Start with a proline. It sits in a loop of our target, a DUF2267 domain-containing protein, just past a helix rich in charged side chains, and three parts of our nanobody binder converge on it.

Here is the target: MRHDEFLKTVSEKGGPTDRDQTSQLVHVVMEDLGKRLKGGEAENLAAQLPAELKAPLTAETQNQIADDVDEFLRRVASKLEPGLGTEEVLPQVKAVFSTLADSVSEGEIKDLRAQLPTGFAPLFA

And here is the starting nanobody: QLQLVESGGGLVQAGGSMRLSCAASRNLAYVPIGWHRQAPGKQRELVAKIEDGSTDYADSVKGRFTISRDNTKNTVYLQMNSLKVEDTAVYYCAAWSSFRNLTYWGQGTQVTVSS

The predicted pose of the binder on its target:
């Protein structure tokens, strides 16, 4: 899937309608995932995604994040807009994860989910 | 929307220390925050920034200034040590919004370093 198609799909699934906002949302989510994934898994995921998403996914090589989904959502919302609530960002984050699931193999999604706390399961629904 | 209020500025002798505070009307956890300064007749410059635990500093203040935040108080600090006359400026707290593609600014606090 090309980068523009990825962003359009996120928007169609409930992400922002504005392309620049959608791009920022996707970047922030991928950057946070990259900080959770062990380096080899981040590269495996990036290999099945548009090339523009490789940098945010692989920017951090130290696994420094082990917090739960609520803290993840709070961090994403705060980086996008000071004061943005987790309730407001949740459907947009779900759109990113749904688009991610459309873009990569079932095996890679299973590997990704295995590295996330069980509280992340609703993001894949 | 977001309101930022700086405090802690004033007059200090060269070699001295001072701590600036930036109080926010909303939670600043994970918000990209920076301190900028503007001396008379000069352009505003970034001095220090903090994002997601990472900090970065202008070369002119590296090793002398420290940015930090206290999320329980919605406050960001700039600790300024070994102050020099050339540090004299109005200091502004700034927060960035990627969704709105804009910067929220405080009104500024004056720091004057006398020799």
């Amino acid at each position: 899937m090309r980068h523009d198609e990825f962003l359009k799909t996120v928007s169609e699934k409930g992400g922002p309608t504005d392309r620049d906002q959608t791009s920022q949302l996707v970047h922030v989510v991928m950057e946070d995932l990259g900080k959770r994934l062990k380096g080899g898994e981040a590269e495996n995921l990036a290999a099945q995604l548009p090339a523009e998403l490789k940098a945010p996914l692989t920017a951090e090589t130290q696994n420094q994040i082990a917090d739960d989904v609520d803290e993840f959502l709070r961090r994403v919302a705060s980086k996008l807009e000071p004061g943005l609530g987790t309730e407001e960002v949740l459907p947009q984050v779900k759109a990113v994860f749904s688009t991610l699931a459309d873009s990569v193999s079932e095996g890679e999604i299973k590997d990704l989910r295995a590295q996330l706390p069980t509280g992340f399961a609703p993001l894949f629904a | 929307q977001l309101q930022l209020v700086e405090s802690g500025g004033g007059l200090v002798q060269a070699g001295g220390s001072m701590r600036l505070s930036c109080a926010a009307s909303r939670n600043l956890a994970y918000v990209p925050i920076g301190w900028h300064r503007q001396a008379p007749g000069k352009q505003r410059e970034l001095v220090a920034k903090i994002e997601d635990g990472s900090t970065d500093y202008a070369d002119s203040v590296k090793g002398r200034f420290t940015i930090s935040r206290d999320n329980t108080k919605n406050t960001v600090y700039l600790q300024m040590n070994s102050l020099k006359v050339e540090d004299t400026a109005v200091y502004y707290c700034a927060a960035w919004s990627s969704f709105r593609n804009l910067t929220y600014w405080g009104q500024g606090t004056q720091v004057t370093v006398s020799s």

Every complex we discuss is modelled, and every outcome is a prediction, not a measurement. Numbering runs sequentially along each chain, with no antibody scheme. Each round swaps binder residues in the parent sequence, the best design so far, which stays unchanged unless a variant beats it.

## Round 1: Ser98Pro

Ser98, in the binder's CDR3, rests against target Gln24 and shares a backbone hydrogen bond with Leu80. After Ser98Pro, the binder is predicted to hold on far more loosely than the parent sequence. No reliable pose emerges. Proline stiffens the backbone and lacks an amide hydrogen, which this sequence may not tolerate.

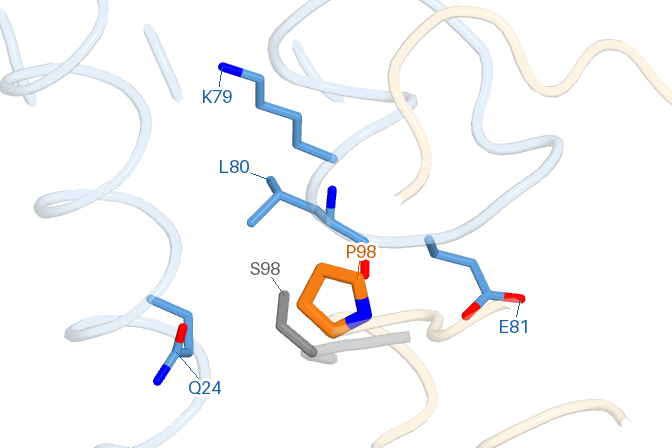
Ser98Pro overlaid on the parent's pose, with the old side chain gray, the new one orange, and target residues including Gln24 and Leu80 blue. In every panel, a dashed line is a polar contact in that particular model; the description keeps to bonds found in a majority of the models.

## Round 2: Tyr30Phe+Ser97Gly

Tyr30, in CDR1, hydrogen-bonds to target Glu71 and lies along Arg74 and Arg75. Binder Ser97 bonds to target Leu80 and Glu81. When both swaps go in, predicted binding declines sharply. The placement becomes uncertain, and either lost hydroxyl could be responsible.

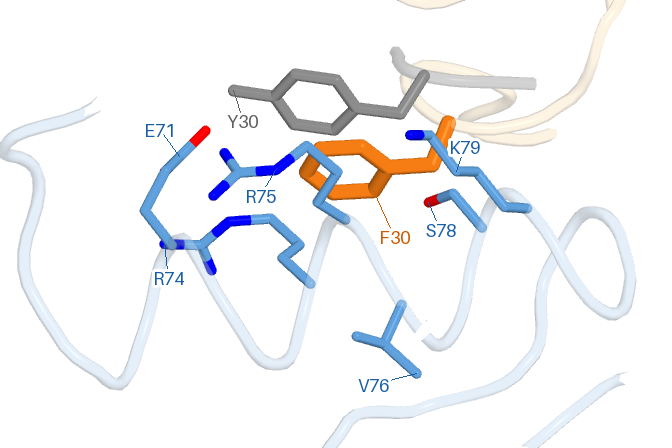
Tyr30Phe overlaid on the parent's pose, near target Glu71, Arg74 and Arg75.

## Round 3: Phe99Ile

Phe99, in CDR3, nestles among target Pro16, Gln21, Leu80, Glu81 and Leu84. Isoleucine seems to hurt modelled binding badly, leaving no convincing pose. A shorter, branched side chain probably cannot reach everything the ring does.

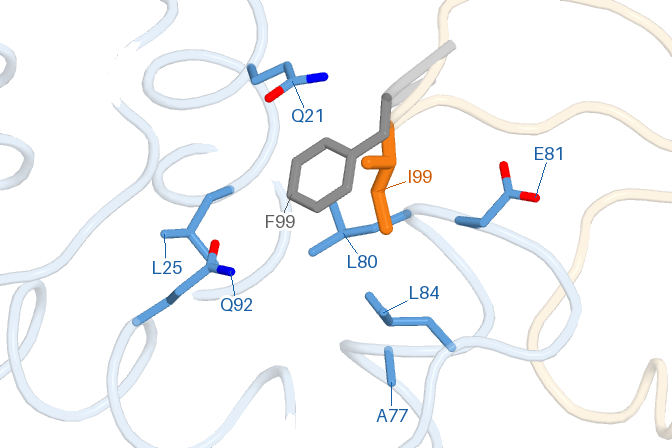
Phe99Ile overlaid on the parent's pose, near target Gln21, Leu80 and Leu84.

## Round 4: Ser97Val+Ser98Asp

Both serines hydrogen-bond to the backbone of target Leu80. This pair is predicted to underperform the parent sequence by a wide margin, with no settled complex. Valine removes a hydroxyl and aspartate adds charge near target Glu81; either might hurt.

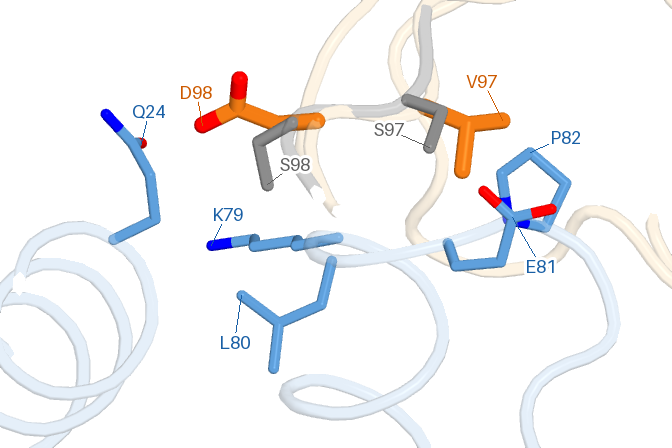
Ser97Val+Ser98Asp overlaid on the parent's pose, near target Gln24, Leu80 and Glu81.

## Round 5: Arg26Leu

Arg26, in CDR1, only grazes target Pro82, our opening proline, and Gly83. If this swap goes ahead, we expect the parent sequence to be outperformed, so Leu26 is carried forward. Leucine brushes the same residues just as lightly, and the contacts do not explain the gain.

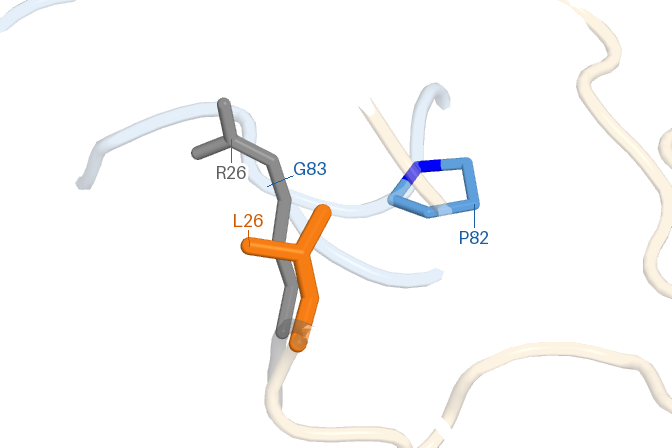
Arg26Leu beside target Pro82 and Gly83.

## Round 6: Ser98Pro

With Leu26 in place, binder Ser98 still touches target Gln24 and bonds to Leu80. Proline appears strongly detrimental to predicted binding, and the pose is unresolved. This version of CDR3 may still rely on serine's hydrogen bonds.

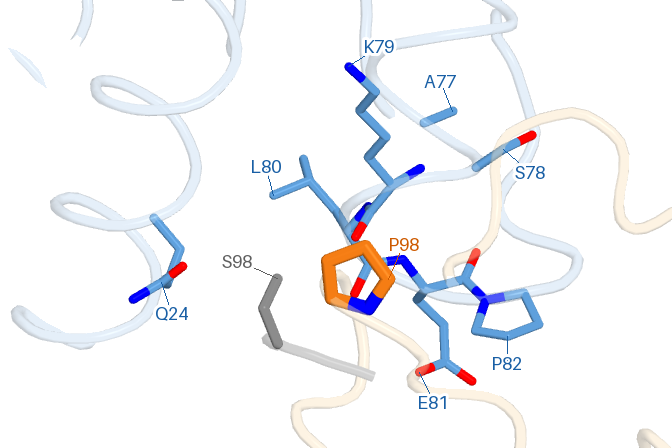
Ser98Pro overlaid on the parent's pose, near target Gln24, Lys79 and Leu80.

## Round 7: Phe99Tyr+Tyr104Ile

Phe99 occupies the pocket beside target Leu80, while binder Tyr104 bonds to target Glu81 and leans on Pro82. After these swaps, the computed hold is much looser than the parent's. Lacking a trustworthy pose, we can only suspect the loss of the Tyr104 contacts.

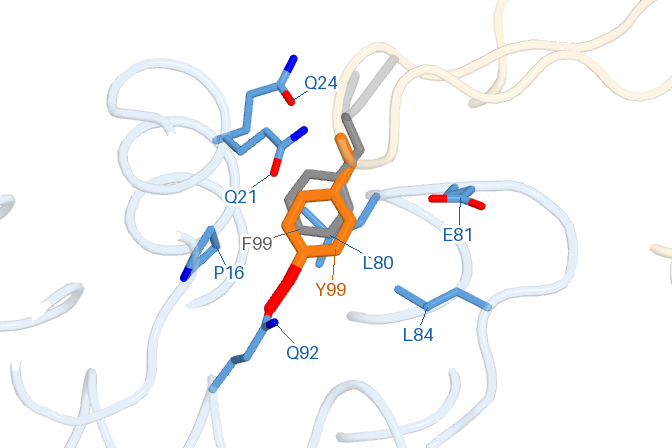
Phe99Tyr among target Pro16, Leu80, Leu84 and Gln92.

## Round 8: Val31Gly+Phe99Tyr

Val31, in CDR1, touches target Pro82, and binder Phe99 sits in its pocket. When this pair is introduced, predicted binding improves, and both swaps join the parent sequence.

Tyr99 keeps the ring's contacts, reaches target Leu25 and hydrogen-bonds to Gln92. Binder Gly31 hardly meets the target, but its surroundings shift. Binder Leu28 now touches target Pro82, binder Asp52 gains a salt bridge to target Arg75, and the backbone bond to target Ser78 passes from binder Ala29 to Tyr30. The new hydroxyl, the room left by glycine, or both may help.

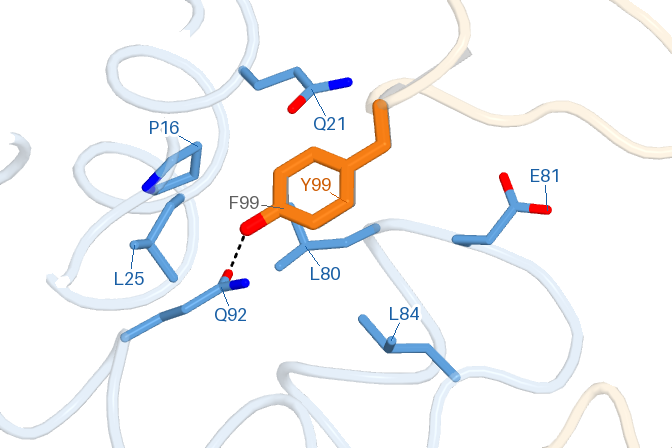
Phe99Tyr among target Pro16, Leu25, Leu80 and Gln92.

## Round 9: Ser97Tyr+Tyr104Met

Ser97 and Tyr104 both hydrogen-bond to target Glu81. The variant falls far below the parent sequence in predicted binding, with no dependable pose. Tyrosine may crowd position 97, and methionine cannot replace the hydroxyl at 104.

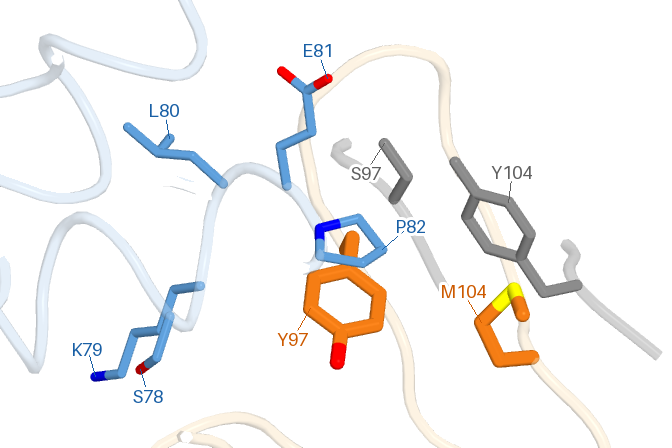
Ser97Tyr+Tyr104Met beside target Leu80, Glu81 and Pro82.

## Round 10: Ser97Lys

Now Ser97, bonded to target Glu81, changes alone. If lysine goes in, the parent sequence is expected to remain much the better binder. No clear pose forms despite the complementary charge, suggesting that this spot needs serine's compact hydroxyl.

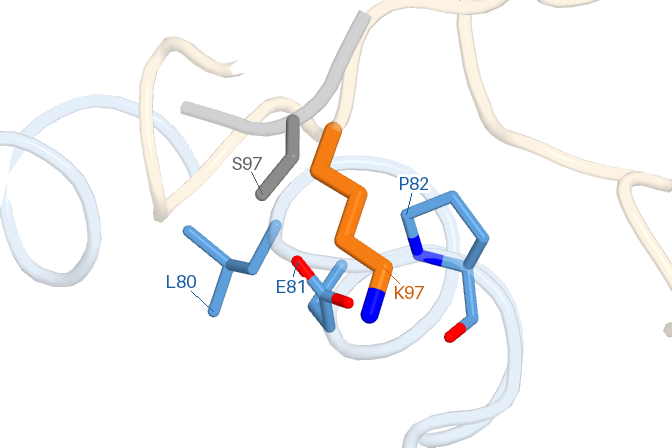
Ser97Lys overlaid on the parent's pose, near target Leu80, Glu81 and Pro82.

## Round 11: Leu28Phe+Tyr104Ser

Leu28 and Tyr104 both press on target Pro82. These swaps seem to hurt predicted binding severely. Phe28 keeps that contact, but Ser104 has no steady partner, and target Glu81 loses its bonds to binder positions 97 and 104. That points toward the missing tyrosine, without isolating it.

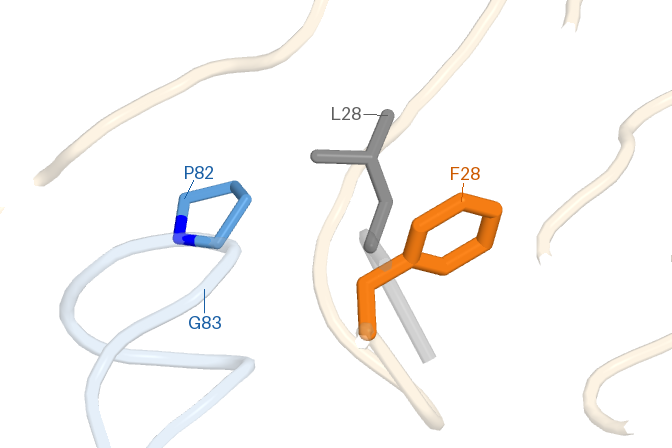
Leu28Phe beside target Pro82 and Gly83.

## Round 12: Ala29Glu+Ser98Pro

Ala29 touches target Arg74, while binder Ser98 bonds to the backbone of target Lys79 and Leu80. This pair outperforms the parent sequence in predicted binding, and both swaps are kept.

Pro98 gives up the hydrogen bonds and fits against target Gln24, Lys79 and Leu80. Binder Leu26 settles onto target Pro82. Binder Glu29 lies against target Arg74, a plausible charge match, though no salt bridge appears. Why does proline fare differently now? Gly31 and Tyr99 may support a seating that accommodates it, or Glu29 may compensate.

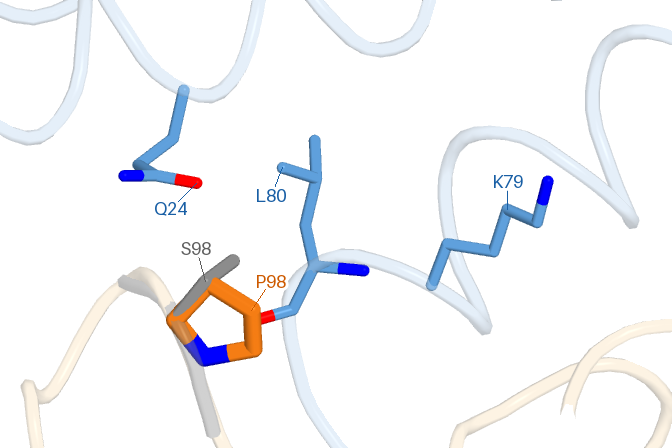
Ser98Pro beside target Gln24, Lys79 and Leu80.

## Round 13: Gly31Val+Tyr99Phe

Gly31 skims target Ser78 and Lys79, and binder Tyr99 reaches target Leu25 and Gln92. After this reversal, the modelled grip is far looser than the parent's. Phe99 loses target Leu25 and Glu81, and CDR1 loses contacts with target Arg74, Ser78 and Pro82. This fits the idea that Pro98 needs Gly31, Tyr99 or both.

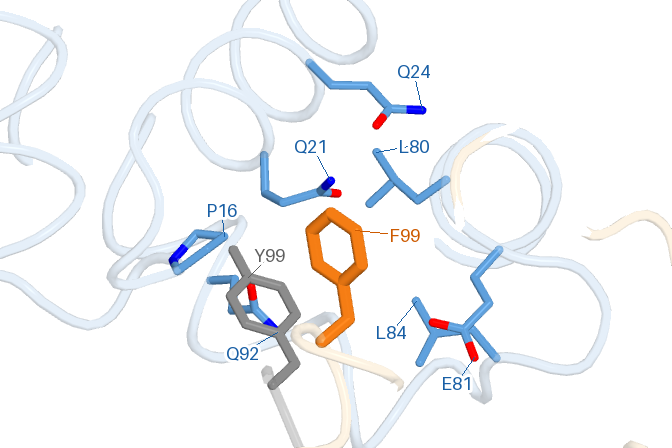
Tyr99Phe near target Leu80 and Gln92, with the old binder overlaid on the new pose.

## Round 14: Leu28Gln+Arg100His

Leu28 rests on target Pro82, and binder Arg100 on target Glu81. When these swaps enter, computed binding drops steeply and the pose is uncertain. Glutamine may suit the nonpolar proline poorly, while histidine gives up most of the positive charge beside the glutamate.

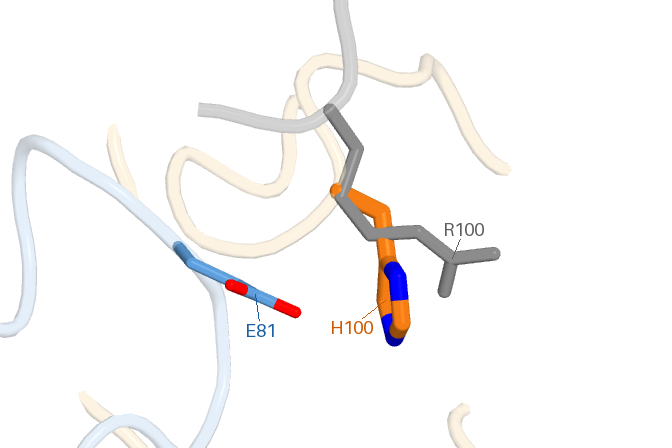
Arg100His overlaid on the parent's pose, near target Glu81.

## Round 15: Glu29Lys+Asp52Gly

Glu29 touches target Arg74, and Asp52, in CDR2, forms salt bridges with target Arg75 and Lys79. The pair seems very damaging to predicted binding, with no credible pose. Removing two acids and adding a base probably works against this positive helix face.

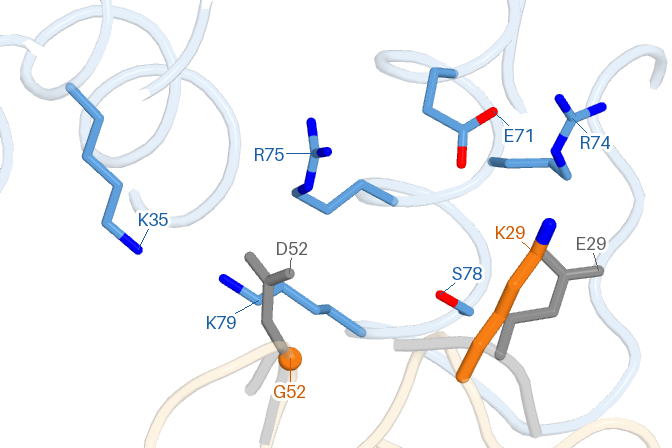
Glu29Lys+Asp52Gly overlaid on the parent's pose, near target Arg74, Arg75 and Lys79.

## Round 16: Tyr30Phe+Gly31Tyr

Tyr30 bonds to target Glu71, and binder Gly31 lies near target Ser78. The variant is predicted to trail the parent sequence badly, and cannot be placed reliably. The missing hydroxyl, new bulk at 31, or both could be the cause.

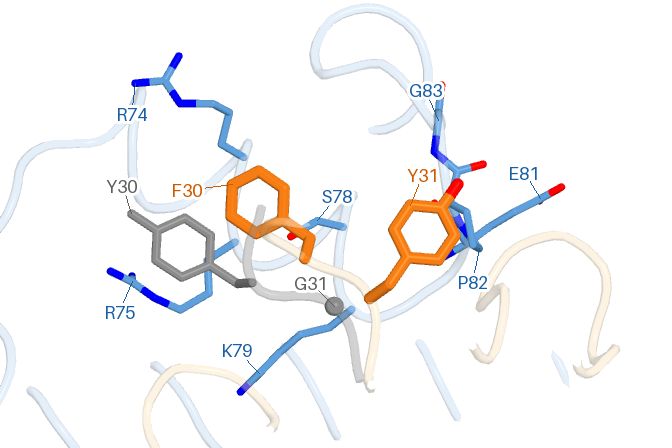
Tyr30Phe+Gly31Tyr overlaid on the parent's pose, near target Arg75, Ser78 and Pro82.

## Round 17: Asp52Trp+Arg100Thr

Asp52 pairs with target Arg75 and Lys79, and binder Arg100 meets target Glu81. If both are replaced, we expect the parent sequence to be by far the better binder. No firm pose results, perhaps because two complementary charges vanish or tryptophan is too large.

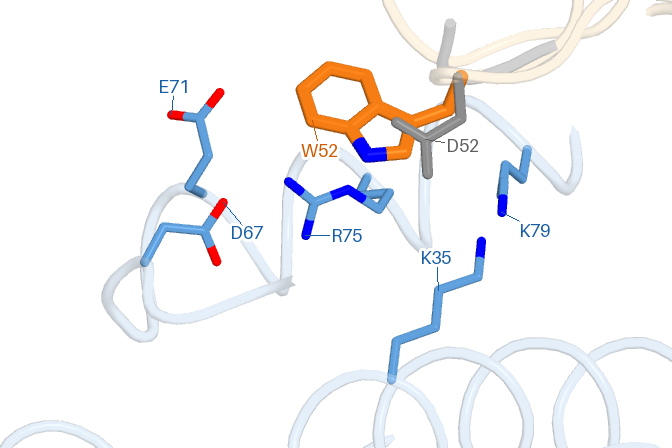
Asp52Trp overlaid on the parent's pose, near target Lys35, Arg75 and Lys79.

## What this target wants

The best design comes from round 12. It carries Arg26Leu+Ala29Glu+Val31Gly+Ser98Pro+Phe99Tyr, has a confidently modelled interface, and is predicted to bind far better than the start.

Its sequence is: QLQLVESGGGLVQAGGSMRLSCAASLNLEYGPIGWHRQAPGKQRELVAKIEDGSTDYADSVKGRFTISRDNTKNTVYLQMNSLKVEDTAVYYCAAWSPYRNLTYWGQGTQVTVSS

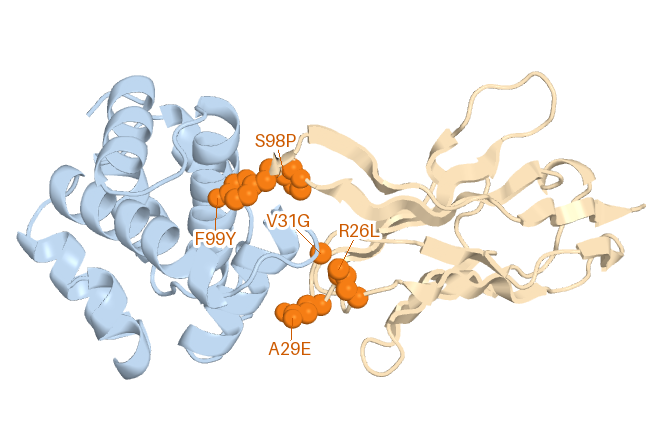
The final complex, with the target pale blue, the binder pale orange, and side chains that differ from the start as orange spheres.

The predictions favor an aromatic ring at binder position 99, in the pocket lined by target Pro16, Leu25, Leu80 and Leu84. The best arrangement tried has tyrosine there and glycine at 31, and Pro98 succeeds only alongside these and Glu29. Around target Pro82, they favor nonpolar surfaces, supplied by binder Leu2, Leu26, Leu28 and Tyr104. Along the helix, they favor binder acids at 29 and 52 facing target Arg74, Arg75 and Lys79, with binder Tyr30 bonding to target Glu71.

They argue against isoleucine at binder position 99 and lysine at 97, where no replacement tried matches serine. Every variant replacing Tyr30, Leu28, Asp52, Arg100 or Tyr104 in the binder also fares much worse, although those swaps always come in pairs, so their individual costs remain uncertain.